The binder covers a stretch of β-strands and adjoining loops on Protein ROT1 from Microbotryomycetes, a surface that mixes hydrophobic, polar and charged side chains.

Target sequence: MGRPTPRPSSSSSSSSSLPTLAAWTTLTVSTLLLLLTATPCEAAQDFTSNLTNWEGTWSTGTGAVVTGPGFADPMNNNKPFKYPTNTGISYSFTNDGYFEESQYRFLGNGSKPTCSKAVAIWQHGRYYFHDNGSVTMDPSIFSADGRVLVQDPCAAQTEILTYYNQPELFNGWTITIDNHHQAYMLQLIRFDGSYFPRLFLTVRPPTMLPTADLTAAT

Starting minibinder: MKLIEYILKNKDKLSESEAIQLLLDEMQELEDKDPEDYFSEEEIKKVEKLPDKFKIFKKLISN

Folding the sequences together gives this model.
């Protein structure tokens, strides 16, 4: 459910916790050192450290779902998706603020298992880091390019395609080294505090479709 | 408020993309994507009353 939850924001830091000593013991060196170390807002996004660098293609699980031309072709209405062998989610990010997103998901049908549905989603746009530690994915600059397709093997029309244009908000994130997968792992945190599926770095630089309007006609 | 009731109450304000993403978030587990485990039959029947702009959403959730 898309309920608003109190966000456990931990994007703190920045300390101006100055020693407020009385003037009689003015340790000018300590005061100057404290002022120098209390420079505001120097914790900007750092793409040079692997523990803060989002650049690359990130995928859930075994990496069956990826971004790029191996997954989607939004300019081809007859075949807009190349279906992966398994479900998953993938994001790609550039250092200059573009994202691309691929999803391939199943919806089961316990009553009629042969009628389980699949959904394929693709979109791209810009992404932004915010001062409170949240991140937004904003497809608005390429809003006509996103696609969602539903496969329903038991319907008369087995595939239905439409536009997809969905801004996304993540309240927080971490990157750690996952020794089991031997990869950097991006953990996104949903707006309600729940964990998004774990995303493992698969390639850098990212594999993406062009960061431009793909379906705009001239 | 449960997802289906939220969408029905806000159908004039929501895009279909937003409704689809809300559904996928509700059912996020990659291994078990069975709508009948998450929603009652009455909720699923109410989805059929949504306007045609939600045709993909209806297809995802209905049998």
């Amino acid at each position: 459910m898309g309920r608003p939850t109190p966000r456990p924001s931990s994007s703190s830091s920045s300390s101006s916790s100055l020693p407020t000593l009385a003037a009689w013991t003015t340790l000018t060196v300590s005061t100057l050192l404290l002022l120098l170390t209390a420079t505001p807002c120097e914790a900007a996004q750092d793409f040079t450290s692997n523990l803060t660098n989002w650049e690359g293609t990130w995928s859930t699980g075994t990496g069956a779902v990826v971004t790029g031309p191996g997954f989607a072709d939004p300019m081809n209405n007859n075949k807009p998706f190349k279906y992966p062998t398994n479900t998953g989610i993938s994001y790609s990010f550039t250092n200059d603020g573009y994202f691309e997103e691929s999803q391939y998901r199943f919806l089961g049908n316990g009553s009629k298992p042969t009628c389980s549905k699949a959904v394929a989603i693709w979109q791209h746009g810009r992404y932004y880091f915010h001062d409170n530690g949240s991140v937004t994915m904003d497809p608005s600059i390429f809003s006509a390019d996103g696609r969602v397709l539903v496969q329903d093997p038991c319907a008369a029309q087995t595939e239905i395609l439409t536009y997809y244009n969905q801004p996304e908000l993540f309240n927080g994130w971490t990157i750690t080294i996952d020794n089991h997968h031997q990869a950097y792992m991006l953990q996104l945190i949903r707006f309600d505090g729940s964990y998004f599926p774990r995303l493992f770095l698969t390639v850098r630089p990212p594999t993406m479709l062009p960061t431009a309007d793909l379906t705009a006609a001239t | 408020m449960k997802l289906i009731e939220y969408i029905l109450k806000n159908k004039d304000k929501l895009s279909e993309s937003e409704a689809i993403q809300l559904l996928l978030d509700e059912m996020q587990e990659l291994e078990d994507k069975d709508p009948e485990d998450y929603f009652s039959e009455e909720e699923i029947k109410k989805v059929e009353k949504l306007p045609d702009k939600f045709k993909i959403f209806k297809k995802l959730i209905s049998n």

The binder has 63 residues, and every residue named here with a higher number belongs to the target. At the start, binder helix 2 lies against Gln103, Arg105 and Arg190, the following loop meets Leu107 through Gly110, and helix 4 rests on Val150 and Ile160. Nothing here is measured: the structures and binding effects are computed, and are best read as plausible estimates.

The first mutant, Q28E with D34S and L60I, is predicted to bind better than the start. Glu28 forms a salt bridge with Arg105, which glutamine only brushed. Ser34 pairs its backbone with that of Gly108, and Ile60 keeps Leu107 while trading Val150 for Val119. The binder shifts, and Asp32 gains a backbone hydrogen bond to Gly110. Any of the three swaps may contribute, and all are carried forward.

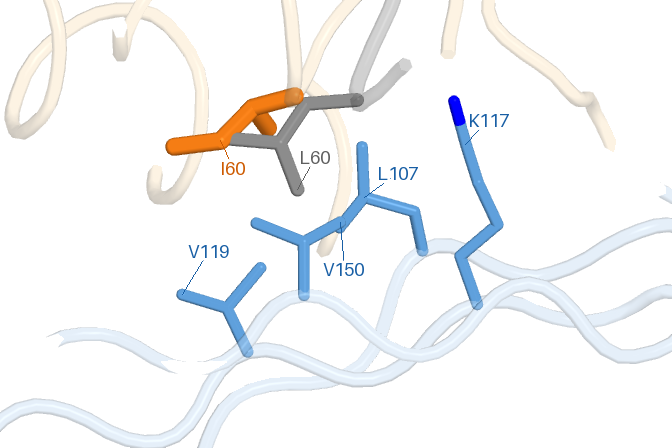
L60I beside target Leu107, Lys117, Val119 and Val150, with the old side chain gray, the new one orange and target residues blue. Here and below, any dashes link polar atoms that lie close in one sampled model; only those that persist from model to model count as bonds in the text.

Adding S34N and I60V makes predicted binding far worse. The mutant has no reliable placement, so its contacts are unknown. Asparagine may fit poorly against Gly108, or the shorter valine may fall short of Leu107 and Val119.

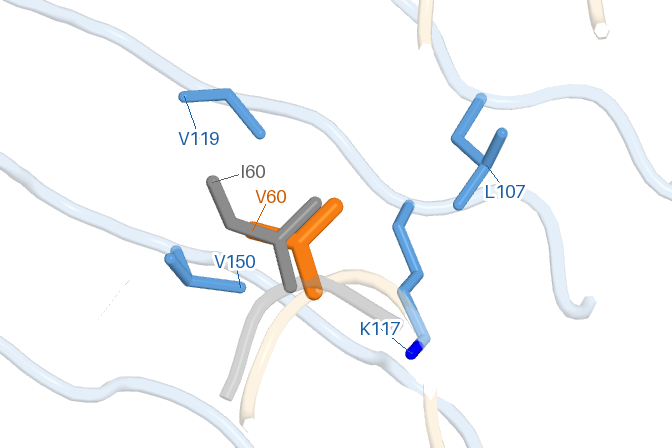
I60V with target Leu107, Lys117, Val119 and Val150.

S34H with E36K is predicted to bind worse than the best design so far. His34 loses the backbone bond to Gly108, and Lys36 only grazes the target. As the binder moves, Asp32 parts from Gly110 and Pro35 from Leu107. The ring may be too bulky here, and Lys117 may repel the new lysine.

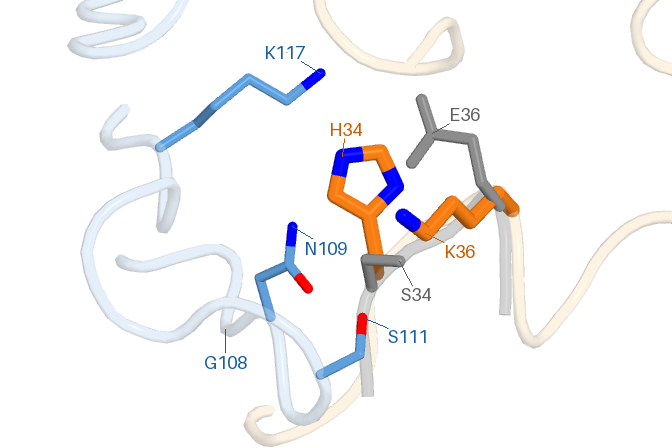
S34H and E36K near target Gly108, Asn109, Ser111 and Lys117.

For E28Y with E31D, the prediction is far worse binding. No trustworthy pose emerges. Glu31 made little contact, so the likelier cause is the exchange of Arg105's acidic partner for a large neutral ring.

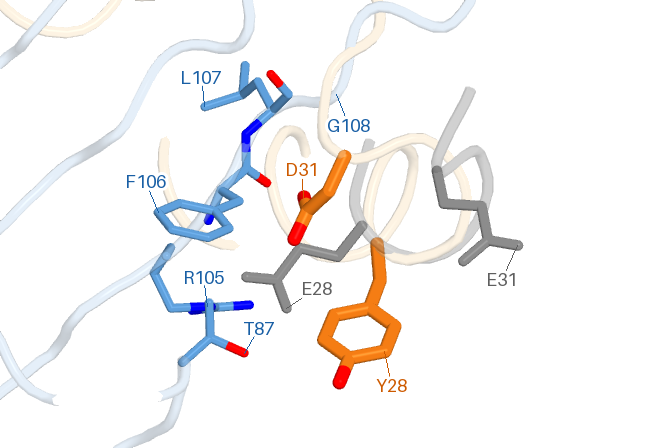
E28Y and E31D laid onto the earlier design's pose, near target Thr87, Arg105, Phe106 and Gly108.

The mutant combining E18K, I20L and L24D is also predicted to bind far worse, and cannot be placed with confidence. Leu24 sat against Arg105 and Leu107, where burying aspartate could be costly, although the charge reversal at position 18, beside Phe191, may matter too.

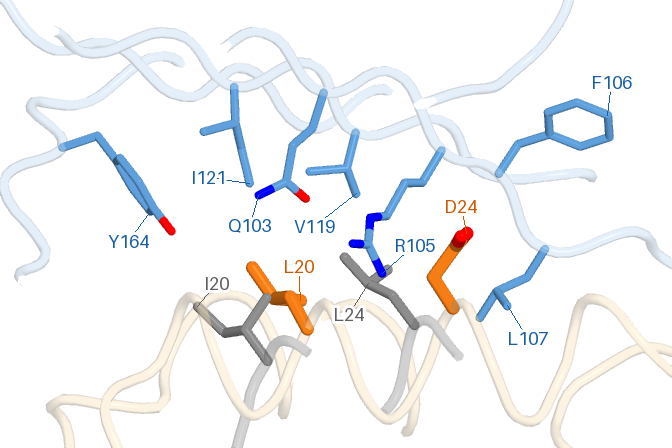
L24D and I20L with target Arg105, Leu107, Ile121 and Tyr164.

Q21N with E31P is predicted to bind far better. Gln21 only skimmed Arg190 in the best design so far, whereas Asn21 hydrogen-bonds to Gln103 and rests against Phe196. Asp25 also gains contact with Pro197. Pro31, like the glutamate before it, hardly meets the target. The contacts point to a better fit for the shorter amide, but proline may help by stiffening the loop. Both swaps are kept.

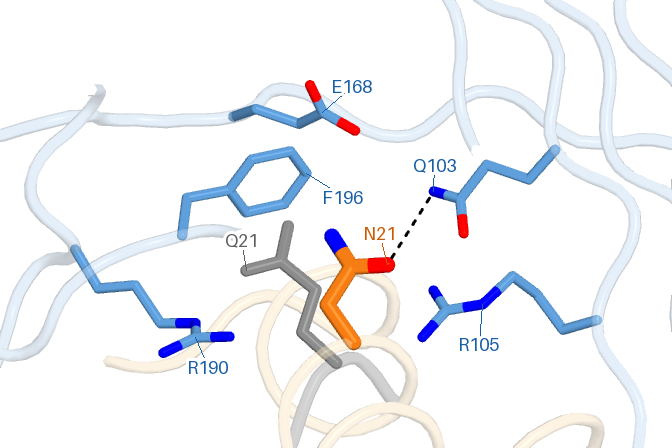
Q21N among target Gln103, Arg105, Arg190 and Phe196.

Modelled binding worsens with L24S, E28D and P31T. Ser24 replaces leucine's packing with hydrogen bonds to Arg105 and the Phe106 backbone, Asp28 loses the salt bridge to Arg105, and the binder shifts. Aspartate seems too short to reach, and the new polar contacts apparently do not compensate.

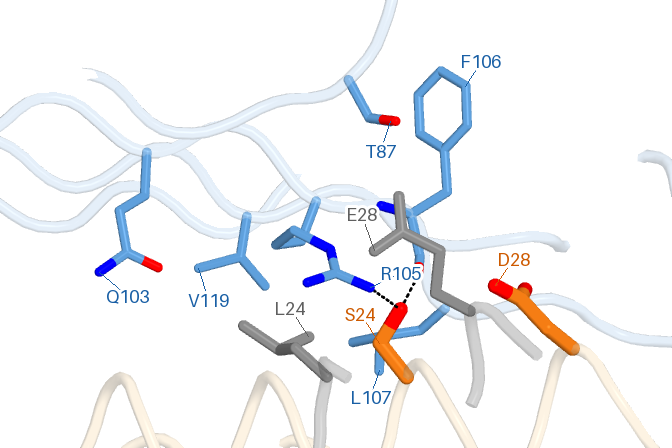
L24S and E28D with target Arg105, Phe106 and Leu107.

Together, E28Q, P31Y and K59F give far worse predicted binding. Gln28 hydrogen-bonds to Thr87 instead of pairing with Arg105, and Tyr31 finds no lasting partner. The loop loses Pro35's contact with Leu107 and Glu36's salt bridge to Lys117. These losses probably outweigh Phe59's added contact with Val150.

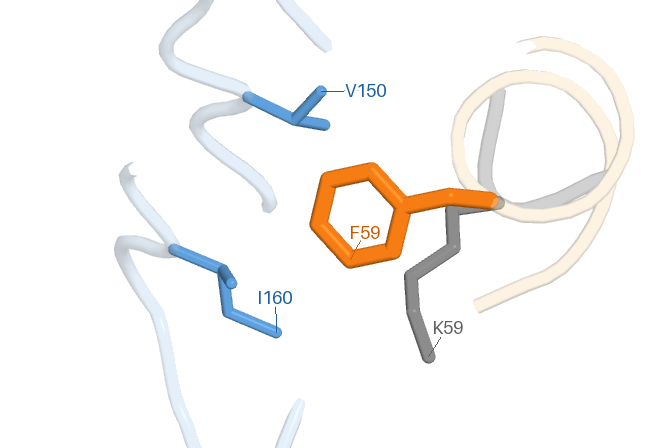
K59F beside target Val150 and Ile160.

The mutant carrying D32H and E36D is expected to bind worse. His32 preserves the backbone bond to Gly110, but Asp36 no longer pairs with Lys117. As at position 28, the acid appears to need glutamate's length.

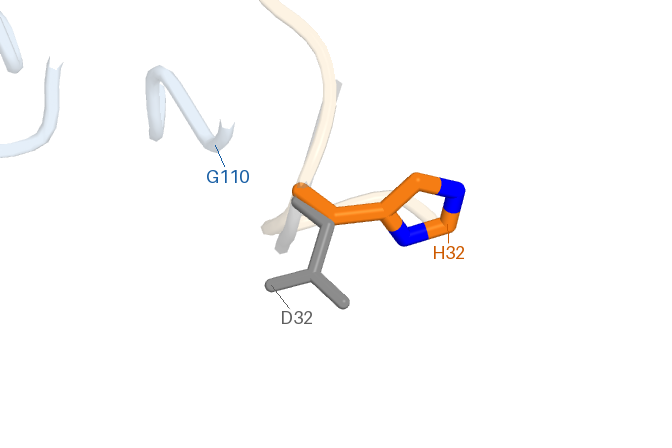
D32H next to target Gly110.

With E18Y and L24F, the design is predicted to bind far worse. Both rings add packing, Tyr18 against Leu169 and Phe170, and Phe24 against Phe106 and Val119. However, Glu16 and Ser17 lose their hydrogen bonds to Gln166 and Pro167, respectively, suggesting that the extra bulk disturbs how helix 2 sits.

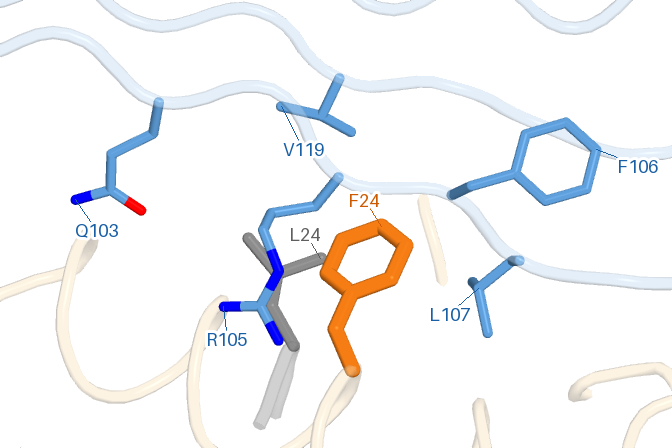
L24F with target Arg105, Phe106, Leu107 and Val119.

N21Q and S34D restore two starting residues, and predicted binding is far worse. Gln21 touches Phe191 in place of Gln103 and Phe196. Asp34 holds no stable contact, and Asp32 loses its bond to Gly110. Both helix and loop are affected, so neither swap can be blamed alone.

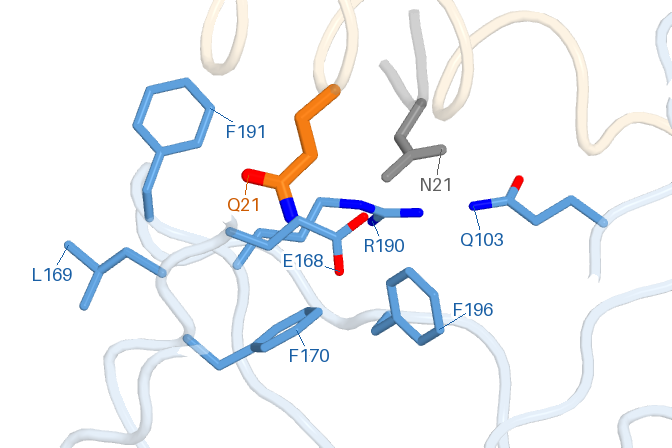
N21Q among target Gln103, Phe191 and Phe196.

Combining E18D, I20W and D25K likewise leads to far worse modelled binding. Trp20 reaches Leu107, Val119 and Ile121, and Lys25 pairs with Asp192, but Asp25's salt bridges to Arg105 and Arg190 are gone, as are hydrogen bonds from residues 16 to 18. A positive charge beside these arginines is a plausible cause.

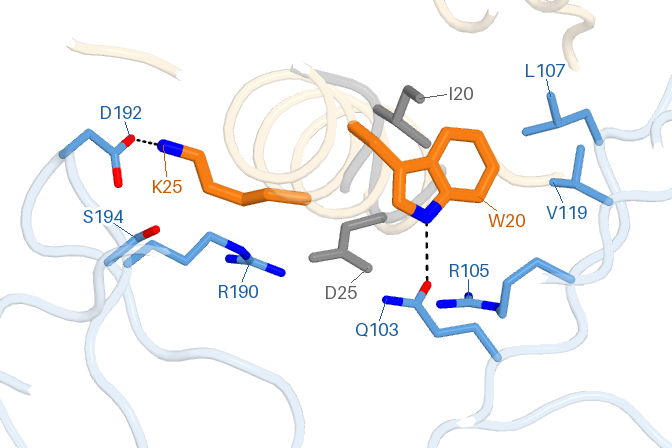
I20W and D25K with target Arg105, Leu107, Val119, Arg190 and Asp192.

E16G with E18D is predicted to bind better. Gly16 gives up a hydrogen bond to Gln166, and Asp18 exchanges one to the Leu169 backbone for packing against Phe191. Ser17 now bonds to Gln166 and Glu168, and Asn10 also reaches Phe191. The gain may come from this local rearrangement, and both swaps are carried forward.

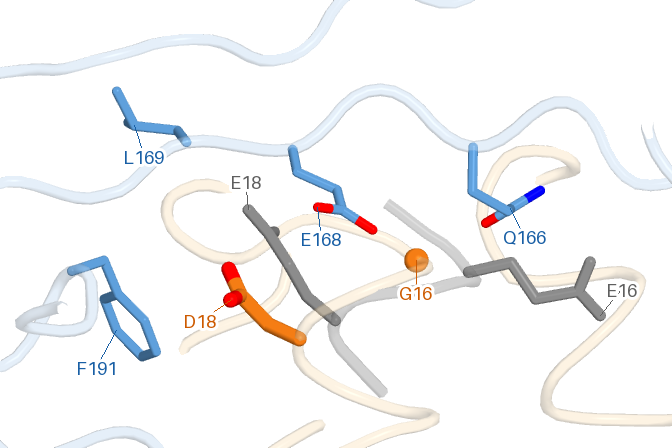
E18D and E16G near target Gln166, Glu168, Leu169 and Phe191.

On that background, L24F with Y38L is predicted to bind worse. Phe24 again adds Val119, but Ile20 leaves Tyr164, Pro31 loses a backbone bond to Asn109, and Glu36 separates from Lys117. Position 38 has no consistent target contact before or after, which casts suspicion on the larger ring at 24, though Y38L could alter the binder's own fold.

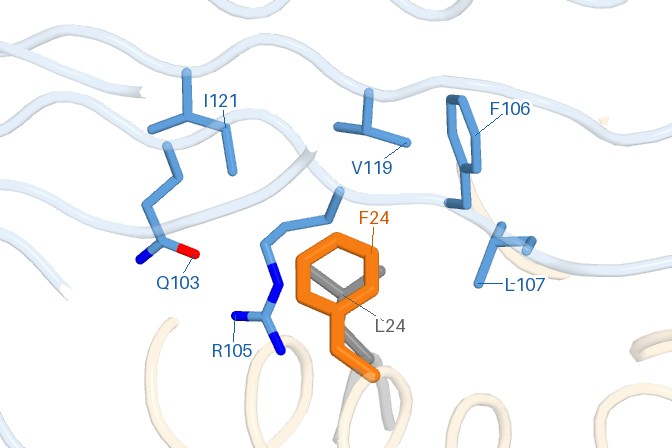
L24F beside target Arg105, Leu107, Val119 and Ile121.

Far worse binding is predicted for S34D with I56L. Asp34 still touches Asn109 but lacks the backbone bond to Gly108. Leu56 trades Val148 for Gln166, while Ile20 loses Tyr164 and Ile60 loses Val119. Either the weakened loop pairing or the lost hydrophobic packing could be responsible.

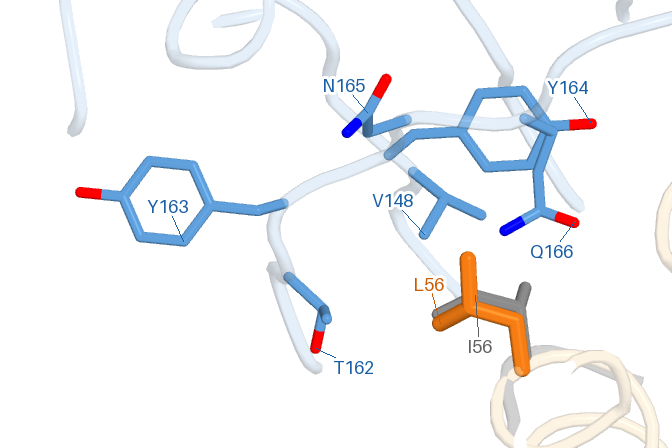
I56L with target Val148, Tyr164 and Gln166.

The best design overall carries E16G, E18D, Q21N, Q28E, E31P, D34S and L60I. It is predicted to bind far better than the start, and its interface is modelled with confidence.

Final sequence: MKLIEYILKNKDKLSGSDAINLLLDEMEELPDKSPEDYFSEEEIKKVEKLPDKFKIFKKIISN

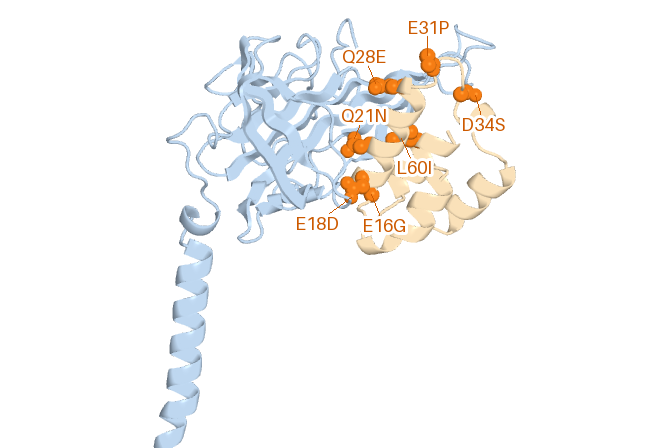
The whole final complex, with the target pale blue, the binder pale orange and side chains that differ from the start as orange spheres.

Against this target, the predictions favor a helix 2 that offers acids to the arginines: Asp25 to Arg105 and Arg190, and the longer Glu28 to Arg105. Alongside them, they favor a short amide at 21 for Gln103 and Phe196, and leucine at 24 for Arg105 and Leu107. Small residues at 16 and 18 accompany a fit in which Asp18 and helix 1 gather around Phe191. In the loop, the preferred combination is Pro31 and a small Ser34, with backbone bonds to Gly108 through Gly110, plus Glu36 reaching Lys117. Isoleucines at 56 and 60 cover Val148, Tyr164 and Val119.

Because the swaps come in groups, these preferences for single positions remain inferences. The predictions argue against shortening the acids at 28 and 36, removing or reversing charges that face the target's basic residues, putting polar or aromatic residues at 24, and enlarging Ser34. Added aromatic packing is not favored where it displaces existing hydrogen bonds and salt bridges.